Redesigning a nanobody against an oxidative damage protection protein

The starting design was a nanobody of 119 residues, modelled against an oxidative damage protection protein from Pseudomonadota. Residues are numbered sequentially along each chain, not by an antibody scheme.

Target sequence: MHTKIMCQHLGSLQTRFDEPPYPGKIGKVVLQYISQEAWQLWLEEQTKLINENRLSPLEHDDRKQLEQKLIHYLGLAGYLDEIQQK

Starting nanobody: QVQLAETGGGLVQPGGARTLSCAASESISKLFAIGWYRQAPGKPRELVAEIFGDGEIDYGDSLKGRFTISRDNAANTVNLQMNNLAPEDTALYYCNAARWPNLRLHPYWGQGTQVTVSS

The nanobody sat over the target loop running from Glu19 to Gly24. Its Phe32, Ala33, Glu50 and Phe52 gathered around the target's Pro23, while Trp100 in CDR3 lay against the target's Tyr22 and Pro57. In CDR2, Asp54 and Glu56 faced a target helix bearing His60, Arg63 and Lys64. All structures and outcomes here are model predictions, and none has been tested by experiment. In each round, a script made substitutions in the best design so far, called the reference.

The first round combined E50P and E56D, and ranked far worse than the start. Proline at position 50 still touched the target's Gly24 but no longer reached Pro23. Asp56 kept the salt bridges to the target's Arg63 and Lys64 and added a hydrogen bond to His60. Proline, which restricts the backbone and cannot donate a backbone hydrogen bond, was the likelier culprit.

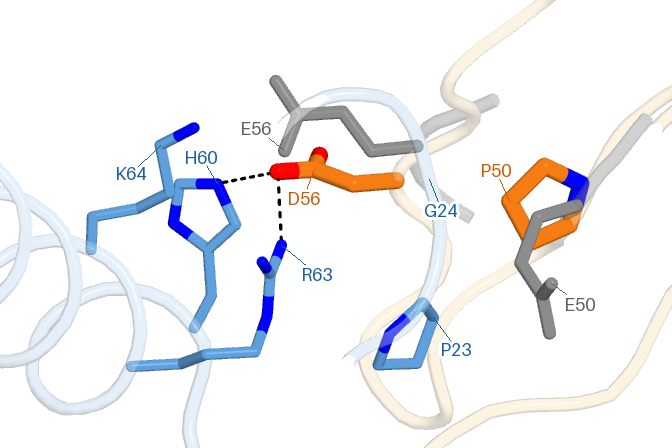
E50P and E56D near the target's Pro23, Gly24, His60, Arg63 and Lys64, with old side chains in gray, new ones in orange and target residues in blue. Only one of the repeated predictions is pictured each time, with dashes for its possible hydrogen bonds; the discussion ignores those that don't recur across predictions.

Round two, with F32L, D58V and R104L, ranked worse. Phe32 in CDR1 had spanned the target's Tyr22, Pro23, Pro57, Leu58 and Arg63, whereas the smaller leucine reached only Tyr22 and Pro23. Val58 gave up a hydrogen bond to the backbone of the target's Lys25. Leu104 settled against the target's Leu43, but that may have been too little compensation.

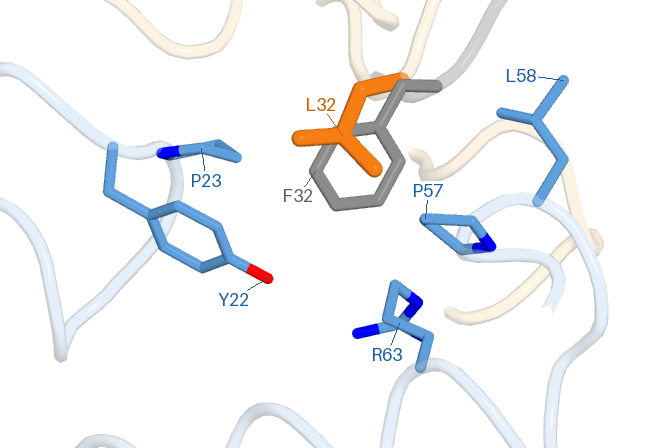
F32L beside the target's Tyr22, Pro23, Pro57, Leu58 and Arg63.

F52D and E56D came next and ranked far worse. The model could not place this variant with confidence, so its contacts were unknown. Phe52 had rested on the target's Pro23 and Arg63, and a small, charged aspartate would be a poor replacement for a ring covering a proline.

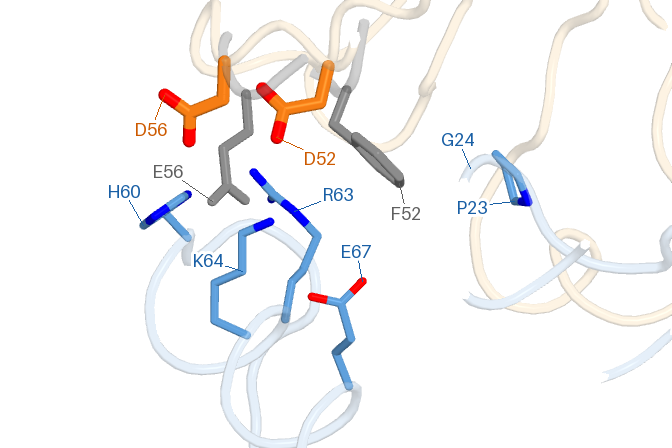
F52D and E56D with the target's Pro23, His60, Arg63 and Lys64.

Round four paired F52Y with A98Y and ranked better, becoming the reference. Tyr52 preserved the ring contacts with the target's Pro23 and Arg63. In CDR3, Ala98 had made no lasting contact, but Tyr98 lay along the target's Pro21, Tyr22 and Pro23 and hydrogen-bonded to the backbone of Pro20 and Tyr22. Tyrosine suits such a loop, offering a flat face for prolines and a hydroxyl for exposed backbone. That probably explained the gain, although neither substitution was tried alone.

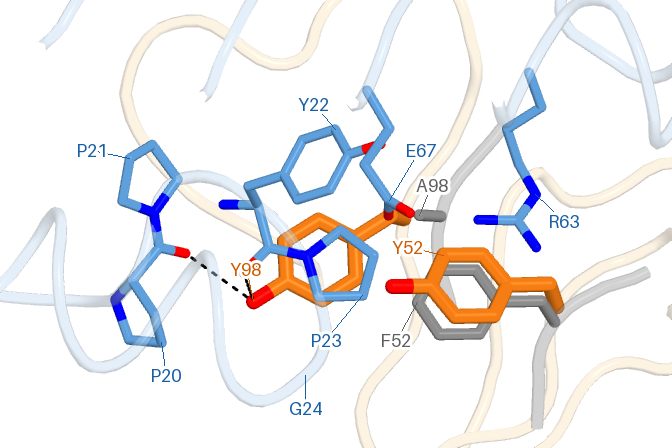
F52Y and A98Y beside the target's Pro20 to Gly24 and Arg63.

With A33L and D54K, round five ranked far worse and yielded no reliable binding geometry. Ala33 had sat directly against the target's Pro23, where leucine may not fit. Asp54 had hydrogen-bonded to the target's His60 and paired with Arg63, so lysine there would bring like charges together.

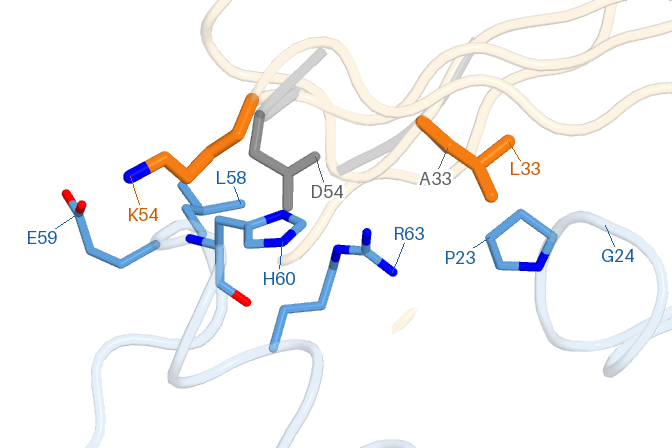
A33L and D54K, overlaid on the earlier design's pose, near the target's Pro23, His60 and Arg63.

The sixth round tried E50A and D54Y, which also ranked far worse. Ala50 lost the target's Pro23 and only grazed Gly24. Tyr54 lay against the target's His60 and Arg63 and hydrogen-bonded to the arginine, but a neutral ring could not reproduce the salt bridge. Either loss might have mattered.

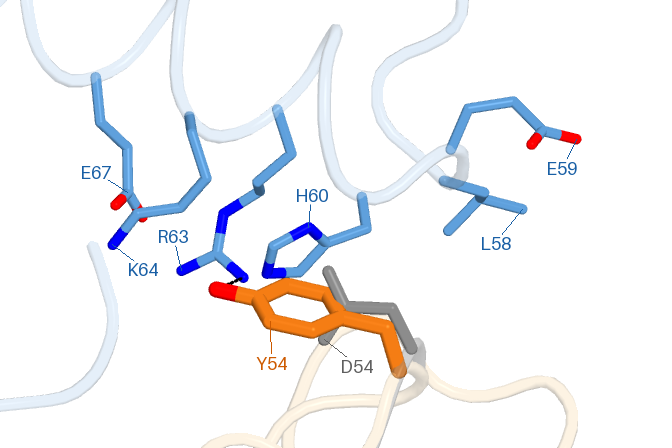
D54Y facing the target's His60, Arg63 and Lys64.

F32W, L105M and P107R together ranked far worse in round seven. Trp32 exchanged the target's Leu58 for Pro57, Met105 reached Tyr22, and Arg107 left Glu19 to hydrogen-bond with the backbone of Pro20. Meanwhile the nanobody's Asp58 lost its backbone hydrogen bond and packing with the target's Lys25. The bulkier side chains may have shifted the fit, but the contacts did not clearly explain so large a drop.

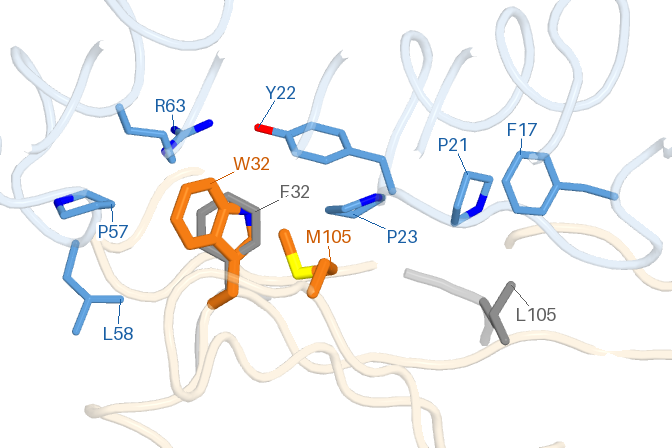
F32W and L105M near the target's Tyr22, Pro23, Pro57, Leu58 and Arg63.

Round eight made the conservative substitutions D54E, E56Q and L105I, and ranked worse. Glu54 retained the interactions with the target's His60 and Arg63, and Ile105, like the leucine before it, had no stable partner. Gln56, however, replaced salt bridges to the target's Arg63 and Lys64 with a hydrogen bond to Arg63. This suggested that charge mattered here, since glutamine has nearly the same shape as glutamate.

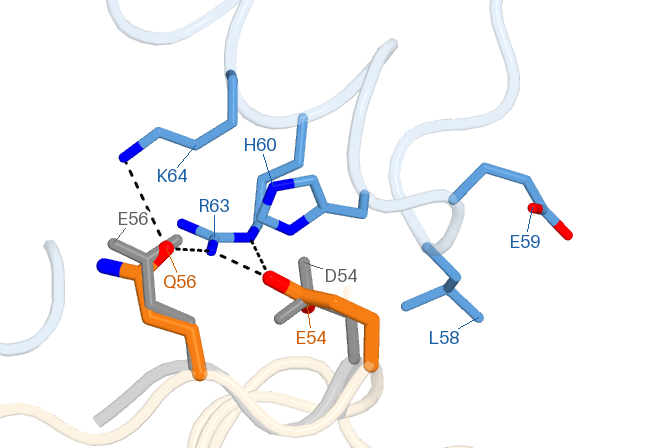
D54E and E56Q opposite the target's His60, Arg63 and Lys64.

The ninth round's E50S and Y98V produced a far worse ranking. Ser50 only brushed the target's Pro23 and Gly24, while Val98 lost both the packing and the backbone hydrogen bonds of tyrosine. Both replacements were probably too short to reach the loop well.

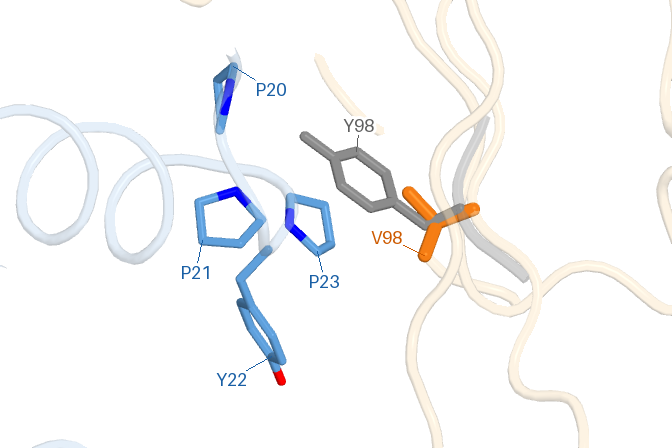
Y98V beside the target's Pro20, Pro21, Tyr22 and Pro23.

Y98L with H106Y ranked far worse in round ten. Leu98 touched only the target's Pro23 and had no hydroxyl to offer the backbone, and the nanobody's Ala33 and Glu50 slipped off that same proline. Position 106 made no persistent contact with either side chain. Hydrophobic bulk alone seemed unable to stand in for Tyr98.

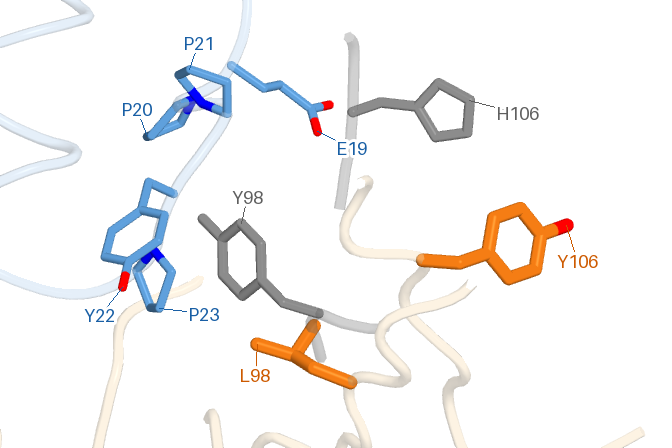
Y98L and H106Y near the target loop from Glu19 to Pro23.

Round eleven introduced Y59L and P107Y and ranked about the same, leaving the reference in place. Position 59 hydrogen-bonded to the target's Lys25 through its own backbone, which leucine could do as readily as tyrosine. Tyr107 kept proline's contact with the target's Glu19 and added Pro21, with no evident net benefit.

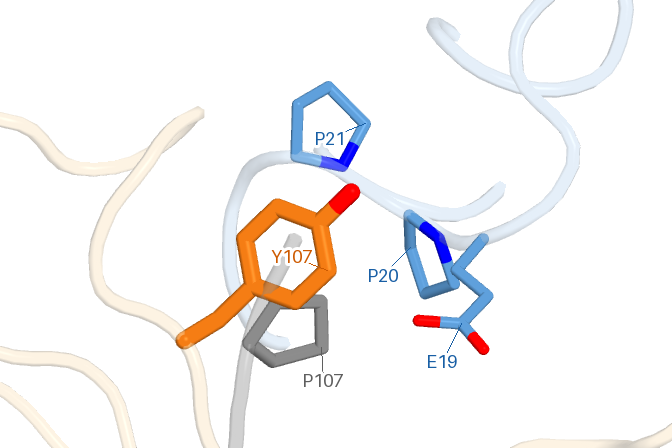
P107Y next to the target's Glu19, Pro20 and Pro21.

In round twelve, D54V and E56I ranked far worse. Val54 nestled against the target's Leu58, Glu59, His60 and Arg63, while Ile56 hardly reached the helix. Neither could form salt bridges, and nonpolar packing was apparently a poor exchange for acids beside the target's Arg63 and Lys64.

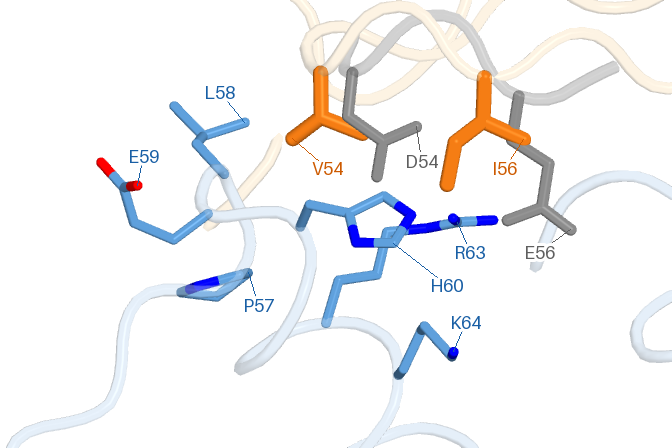
D54V and E56I near the target's Leu58, Glu59, His60, Arg63 and Lys64.

The thirteenth round brought together E50P, D58N and P107K, and the ranking was far worse. Pro50 again touched the target's Gly24 instead of Pro23. Asn58 lost the aspartate's packing on the target's Gly24 and its hydrogen bond and salt bridge with Lys25. Lys107 gained a salt bridge to the target's Glu19 and a hydrogen bond to the Pro20 backbone, but the CDR2 losses probably outweighed them.

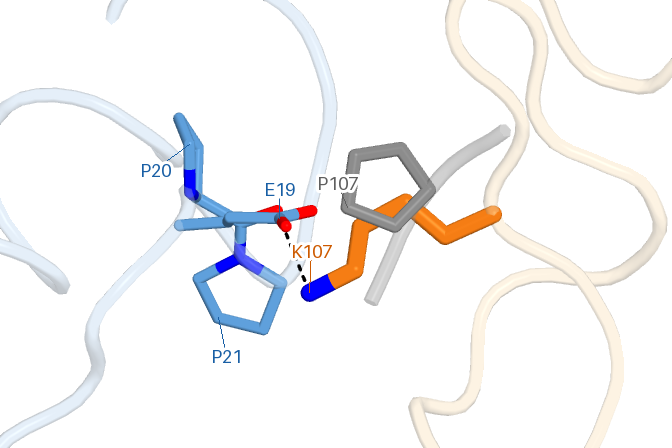
P107K beside the target's Glu19, Pro20 and Pro21.

G53A, D58E and R99E ranked better in round fourteen, and all were carried forward. Ala53 placed a methyl group against the target's Leu58, where glycine had offered nothing. Glu58 kept the contact with the target's Gly24 and the hydrogen bond to the Lys25 backbone, though not the salt bridge. Position 99 stayed clear of the target. The new packing was a plausible contributor, but the substitutions were not separated.

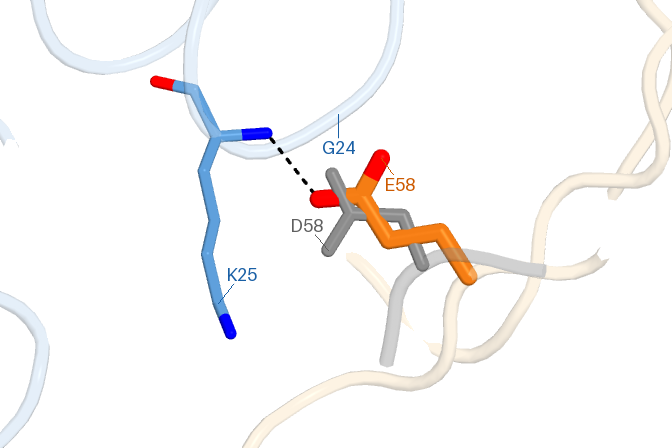
D58E alongside the target's Gly24 and Lys25.

Round fifteen tested E56L, Y98Q and H106Y, which ranked far worse. Leu56 surrendered the salt bridges to the target's Arg63 and Lys64 and the hydrogen bond to His60. Gln98 touched only the target's Pro23 and, although polar, made none of tyrosine's backbone hydrogen bonds. Tyr106 again found no partner, so the losses at positions 56 and 98 were the likelier causes.

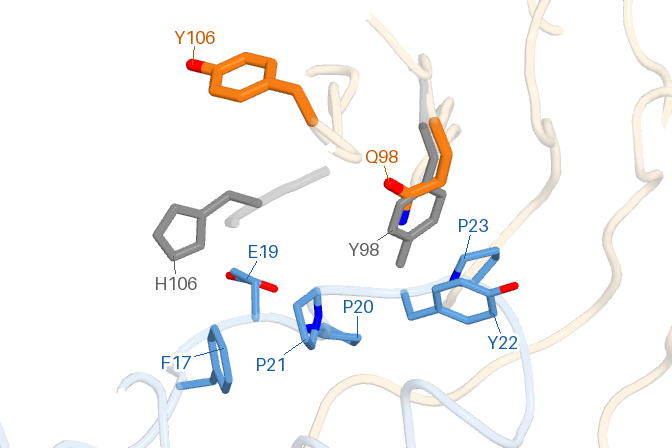
Y98Q and H106Y near the target's Phe17 and Glu19 to Pro23.

W100L, P101L and H106Y ranked better in round sixteen and became the reference. Trp100 had touched the target's Ile50 and Pro57, whereas Leu100 lay against Pro57 and Leu58. Leu101 gave up proline's contact with the target's Tyr22, and Tyr106 remained unengaged. Elsewhere, the nanobody's Leu103 reached the target's Ile50, its Arg104 hydrogen-bonded to Gln40, and its Arg45 paired with Glu19. Removing a large ring and a rigid proline may have let CDR3 settle differently, though no single substitution could be credited.

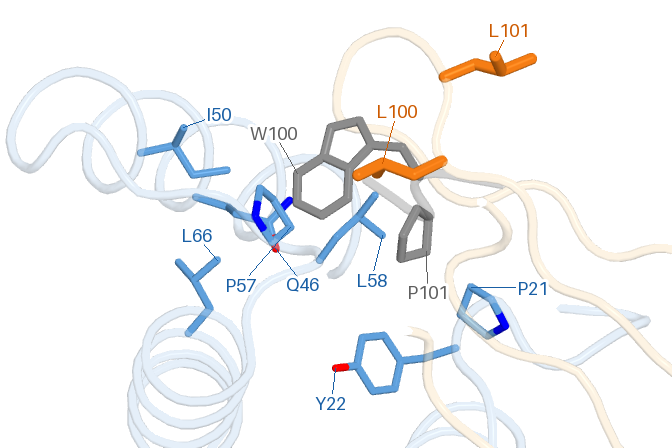
W100L and P101L near the target's Tyr22, Gln46, Ile50, Pro57 and Leu58.

That design was the best overall, ranking far better than the start with a confidently predicted interface. It carried F52Y, G53A, D58E, A98Y, R99E, W100L, P101L and H106Y.

Final nanobody: QVQLAETGGGLVQPGGARTLSCAASESISKLFAIGWYRQAPGKPRELVAEIYADGEIEYGDSLKGRFTISRDNAANTVNLQMNNLAPEDTALYYCNAYELLNLRLYPYWGQGTQVTVSS

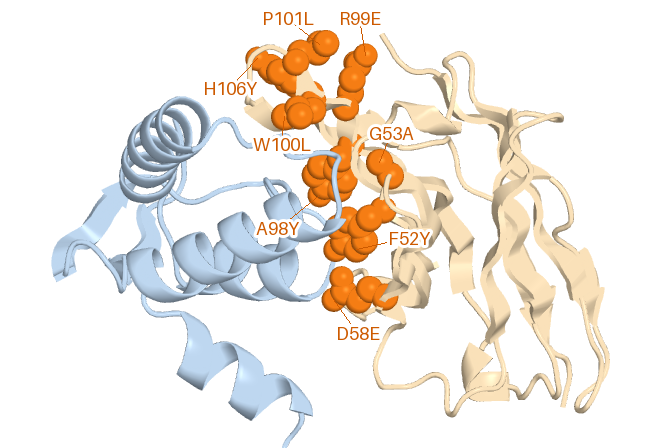
The whole final complex, with the target in pale blue, the nanobody in pale orange and side chains that differ from the start as orange spheres.

For this target, the predictions favor aromatic rings around the loop from Pro20 to Pro23: phenylalanine at nanobody position 32, an aromatic residue at 52, and tyrosine at 98, where it can also hydrogen-bond to the loop's backbone. Ala33 and Glu50 complete the packing on the target's Pro23. They also favor acids at nanobody positions 54 and 56, facing the target's Arg63 and Lys64, and an acid at 58 that reaches the Lys25 backbone. Nonpolar side chains such as the nanobody's Ala53, Leu100 and Leu103 suit the surface formed by the target's Leu58, Pro57 and Ile50.

The changes to avoid, with the caution that every one was tried alongside others, are proline or a small residue at nanobody position 50, loss of the negative charge at 54, 56 or 58, and loss of the ring at 32, 52 or 98. Tryptophan at 32, leucine at 33 and aspartate at 56 also appeared only in designs that ranked far worse. Extra contacts from position 107 never came with a better ranking, so the predictions favor preserving the ring packing and charge pairing before adding anything at the edge.